Substitutions in a minibinder against an EfeO-type cupredoxin-like protein

The starting design is an 86-residue minibinder that lays two helices against the loops of its target, an EfeO-type cupredoxin-like domain-containing protein from Alphaproteobacteria. All structures and binding effects here are model predictions, and experiments could show something different.

Target sequence: MTEMTRRSTLGLLAAGAAAPLFAGSAHAASHADVVVTIKGFAFSPASLTVKAGTVVAFVNEDGAPHTSTSKDGGWDTGRLNKGQRKEIEMGKAGTFAYVCAFHPNMKGTVVVE

Starting binder sequence: QPPRSPTLHVTVYEDDGRIADVDVRPSSESESVEEVARELIENARASARYYERRGLPAAAIDDFEMSARELAEHRGLRLEFERRAQ

The binder's first helix lies along target residues A101 to P104 and reaches R79, while its second crosses target G40, F41 and D62 to P65. Each variant is compared with the baseline, the best design so far.

Binder Y51, in the first helix, hydrogen-bonds to target R79 and rests against F102. Does Y51D bring stronger binding? No, predicted binding weakens. The aspartate makes no lasting contact, and binder A46 loses target F102. Although its charge suits an arginine, aspartate is probably too short to replace the ring.

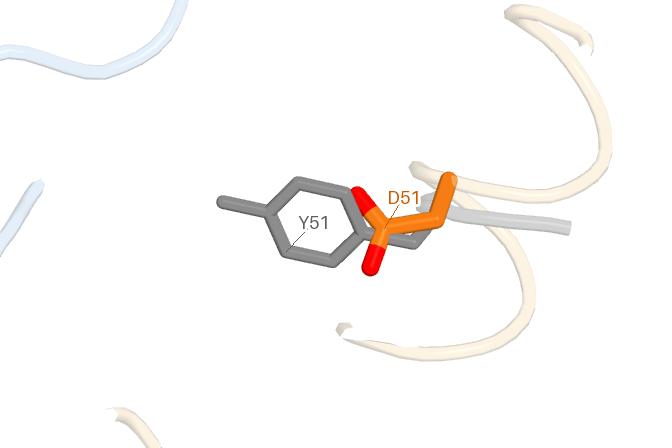
Y51D, with the old side chain gray and the new one orange; target residues, blue in close-ups, are too distant to appear. The close-ups each come from a single predicted structure, whose polar contacts are dashed; the discussion ignores those that don't recur across predictions.

Binder M66, in the second helix, only grazes target G63, A64 and P65. True or false: M66I would cost some binding. False; predicted binding is about the same, and the baseline stays. Isoleucine grazes the same residues in a shifted pose, suggesting that neither side chain contributes much here.

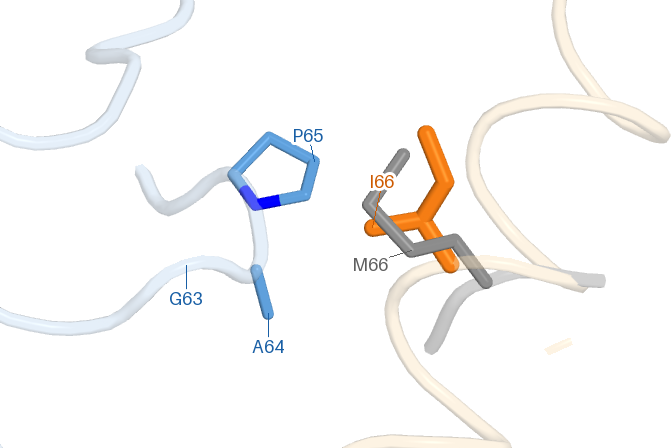
M66I beside target G63, A64 and P65.

Binder E42 skims target P104 and N105, Y50 meets target A101, F102 and the R79 backbone, and D63 touches target P65 and forms a salt bridge with R79. Is binding lower or higher after E42S, Y50N and D63E? Far lower, by prediction, with no reliable placement of the binder. Losing the tyrosine ring may matter, but the three effects cannot be separated.

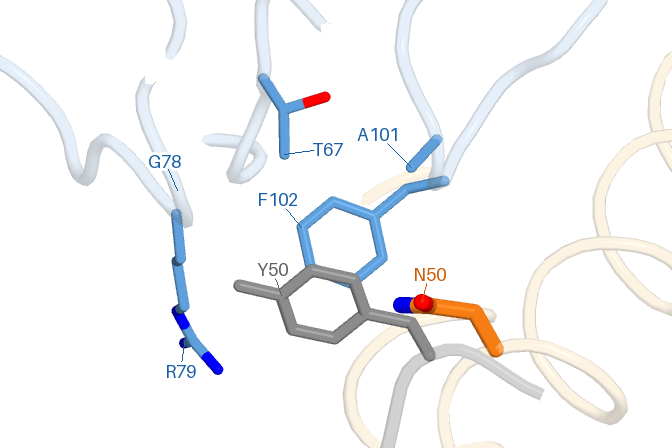
Y50N with target R79, A101 and F102.

Binder S67, in the second helix, sits against target H103 and hydrogen-bonds to it. Would S67K be preferred over the baseline? No, the baseline is predicted to bind far better. The variant has no dependable bound arrangement, possibly because a long, charged lysine cannot fit where serine does.

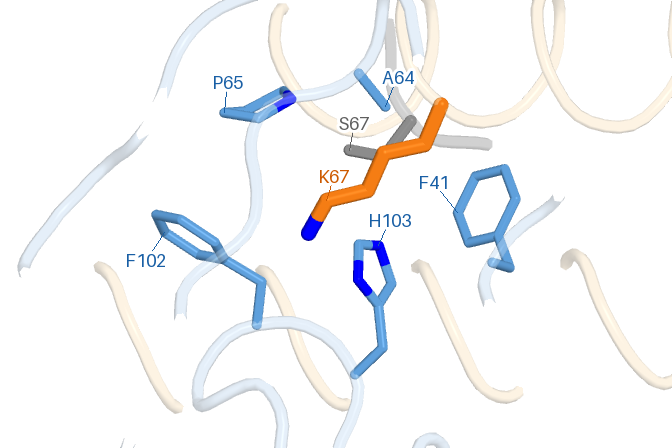
S67K among target F41, P65 and H103.

From the first helix, binder N43 also leans on target H103. Does N43H strengthen binding? No, computed binding weakens sharply, and the binder's position becomes uncertain. The bulkier ring may crowd the target histidine.

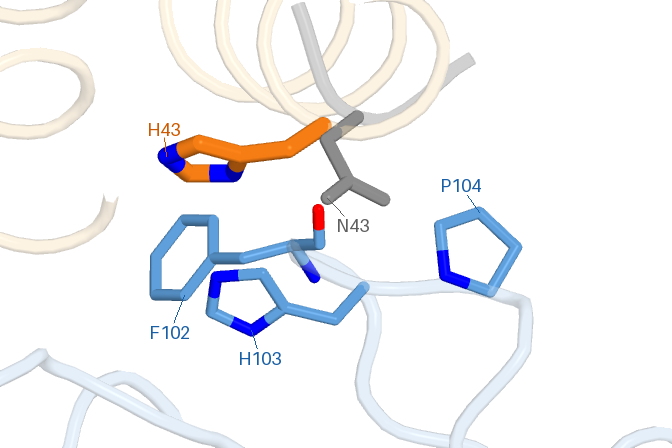
N43H near target F102, H103 and P104.

Binder E39 brushes target N105, N43 meets target H103, and Y50 lies against target A101 and F102. True or false: E39R, N43E and Y50Q together would cost binding. True, and the predicted loss is large. No convincing complex emerges. Changing two residues that face the same target loop may be responsible, though neither is tested alone in this form.

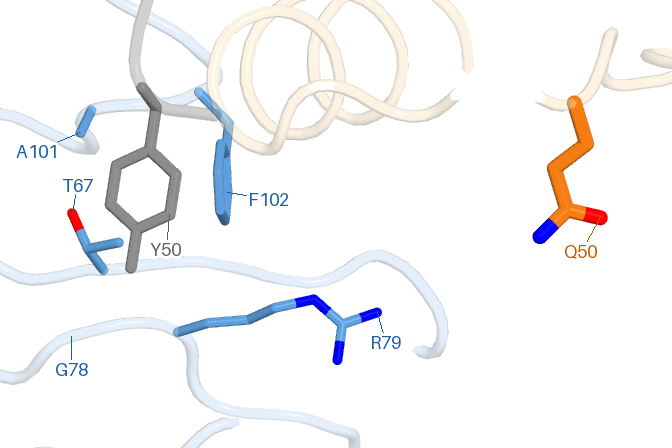
Y50Q, overlaid on the baseline pose, with target R79, A101 and F102.

S67T adds a methyl group to the binder serine that hydrogen-bonds to target H103. Is binding lower or higher? It is predicted to be lower. Threonine keeps that bond and gains contact with target F41, but binder Y50, E70 and H74 each lose a hydrogen bond to the target backbone. As with lysine, extra bulk seems to disturb the fit.

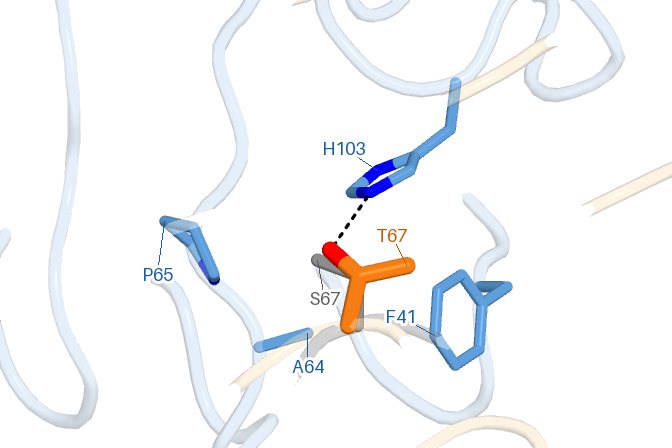
S67T beside target F41, A64, P65 and H103.

Binder E39 lightly meets target N105, Y51 engages target R79 and F102, and the loop residue L56 has no lasting target contact. Would a variant with E39Y, Y51H and L56I be preferred? No, its modelled binding is far worse and its placement unreliable. Loss of the tyrosine would fit the Y51D result, although the other substitutions may contribute.

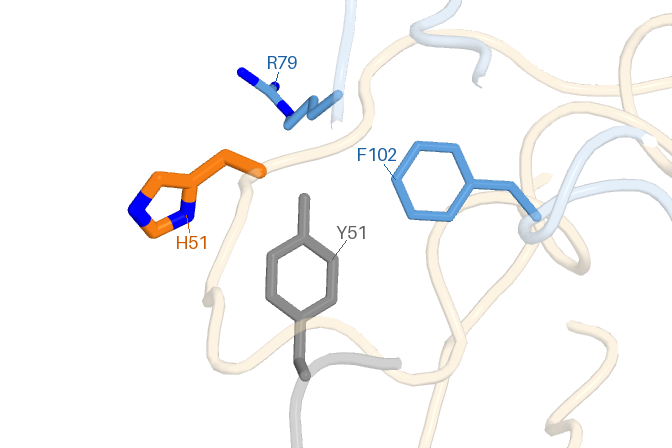
Y51H, overlaid on the baseline pose, with target R79 and F102.

Binder S47 grazes target A101 and F102. On the second helix, E70 touches target F41 and hydrogen-bonds to the G63 and A64 backbone near the like-charged D62, while H74 bonds to the backbone of target G40. Do S47F, E70D and H74Q bring stronger binding? Yes, stronger binding is predicted, and all three enter the baseline.

In a shifted pose, binder F47 nestles against target P65, F102 and H103. D70 keeps the backbone bonds, still near target D62, and Q74 touches target F41 and hydrogen-bonds to D62. Added nonpolar burial and the new polar pairing are plausible causes, but no single substitution can take the credit.

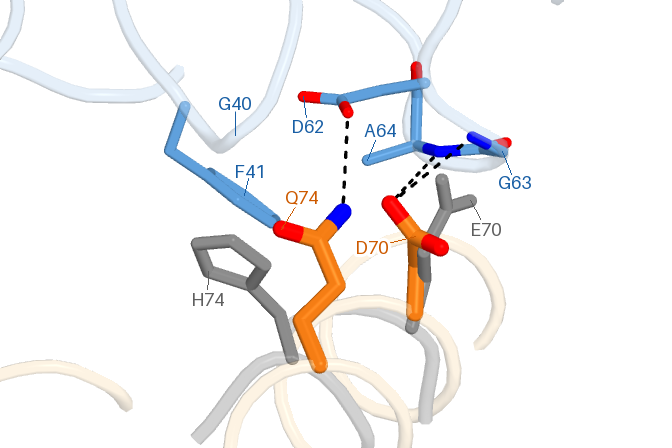
E70D and H74Q with target G40, F41, D62, G63 and A64.

Binder E73, in the second helix, has no persistent target partner. True or false: E73D would cost binding. False; computed binding is roughly retained, and the baseline stands. Aspartate also finds no partner, which may explain the tolerance, although the pose shifts and binder Y51 loses target F102.

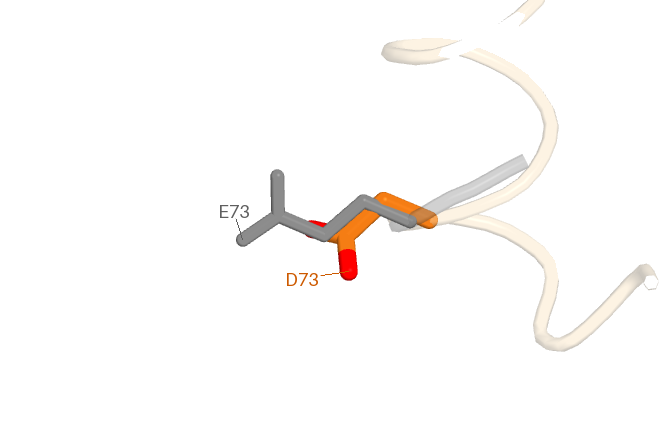
E73D, with no target residue near enough to draw.

Binder E42 skims target N105, Y50 rests on target A101 and F102, and Q74 engages target F41 and D62. Is binding lower or higher after E42D, Y50F and Q74A? Lower, in the prediction. D42 only brushes target P104, F50 keeps target F102 but loses A101, and A74 scarcely reaches target F41. Losing the glutamine's hydrogen bond or the tyrosine's hydroxyl could account for the decline.

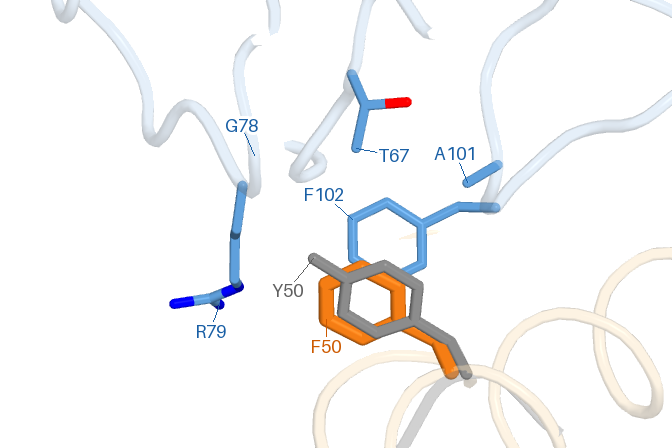
Y50F near target R79, A101 and F102.

Binder A46, in the first helix, tucks against target F102 and P104. Would A46I be preferred over the baseline? No, the baseline is expected to bind far better. The variant cannot be placed with confidence, suggesting that this close approach leaves no room for a branched side chain.

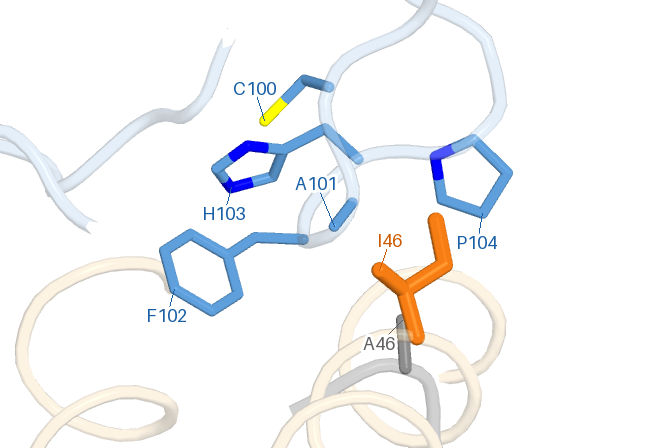
A46I, overlaid on the baseline pose, with target C100 through P104.

Binder E52 makes no regular target contact, S67 bonds to target H103, and L71 leans on target F41. Do E52F, S67F and L71I strengthen binding? No, predicted binding falls steeply, leaving no trustworthy pose. Crowding at position 67 would agree with the lysine and threonine results, but this variant does not isolate it.

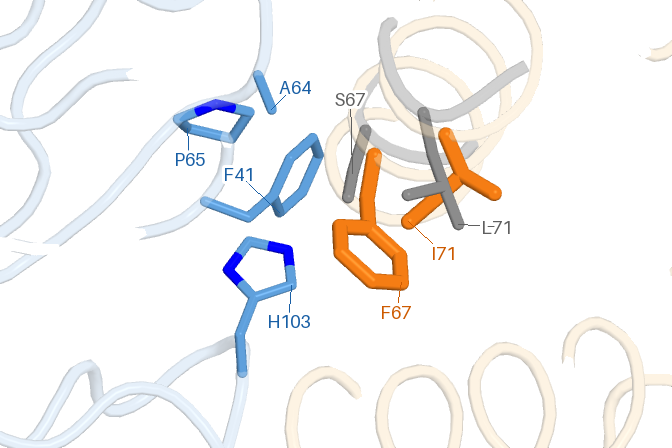
S67F and L71I, overlaid on the baseline pose, with target F41, P65 and H103.

Binder D15 sits in a strand without a stable target partner, F47 meets target P65, F102 and H103, and S67 bonds to that same histidine. True or false: D15N, F47H and S67K would cost binding. True, much of the modelled binding is lost, and the arrangement is uncertain. S67K was damaging alone in the starting design, so this says little about histidine at position 47.

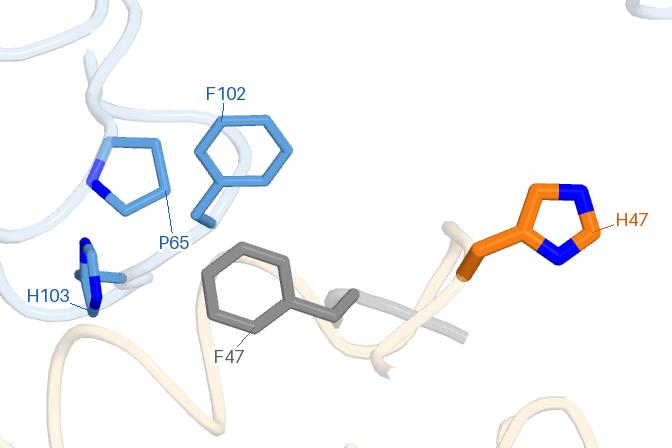
F47H, overlaid on the baseline pose, with target P65, F102 and H103.

Binder S32, in the first helix, has no sustained contact with the target. Is binding lower or higher after S32E? Far higher, by prediction, and this variant becomes the baseline. The pose shifts, yet glutamate makes no sustained contact either, so the contacts do not explain the gain.

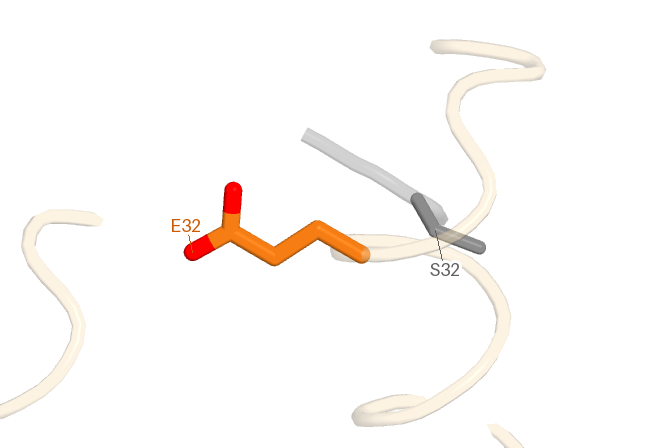
S32E, with no target residue close enough to show.

Binder F47 now rests on target P65 and F102, R54 forms a salt bridge with target D76, and D70 meets target F41, G63 and A64. Would a variant with F47L, R54K and D70E be preferred? No; neither is predicted to bind clearly better, so the baseline stays. L47 keeps only target F102, K54 preserves the salt bridge, and E70 retains the backbone hydrogen bonds. Each substitution conserves the side chain's general character, which probably limits the effect.

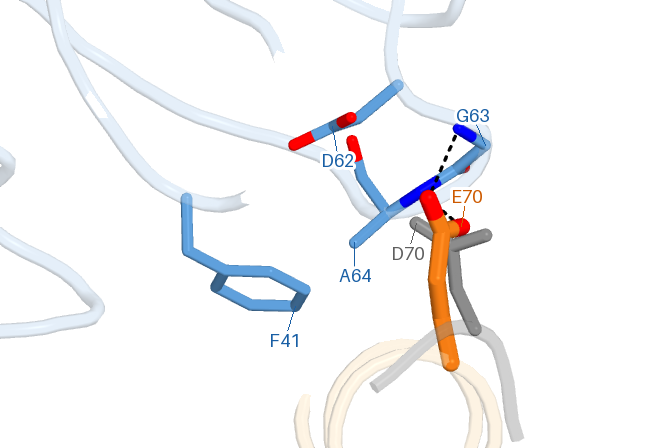
D70E beside target F41, D62, G63 and A64.

The best design overall carries S32E, S47F, E70D and H74Q, and is predicted to bind far better than the start, with a confidently modelled interface.

Final binder sequence: QPPRSPTLHVTVYEDDGRIADVDVRPSSESEEVEEVARELIENARAFARYYERRGLPAAAIDDFEMSARDLAEQRGLRLEFERRAQ

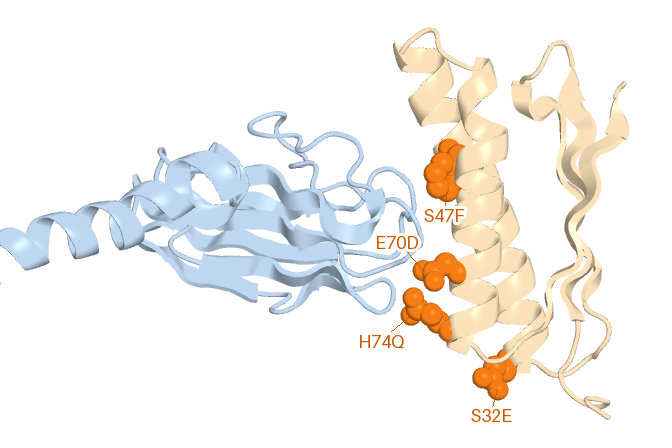
The final complex, with the target pale blue, the binder pale orange and side chains that differ from the start as orange spheres.

On the binder's first helix, the predictions favor a nonpolar cluster around target F102: a small alanine at 46, phenylalanine or possibly leucine at 47, and tyrosines at 50 and 51. Asparagine at 43 suits target H103, and a positive side chain at 54 pairs with target D76. Glutamate at 32 is strongly favored for reasons that remain unclear.

On the second helix, they favor serine at 67 for bonding to target H103 and an acidic side chain at 70 for the backbone of target G63 and A64. Binder D63 pairs with target R79, M66 meets target P65, L71 covers target F41, and Q74 offers a hydrogen bond to target D62. The predictions argue against adding bulk at binder positions 43, 46 and 67, and against trading the interface tyrosines for smaller polar residues, most clearly at 51.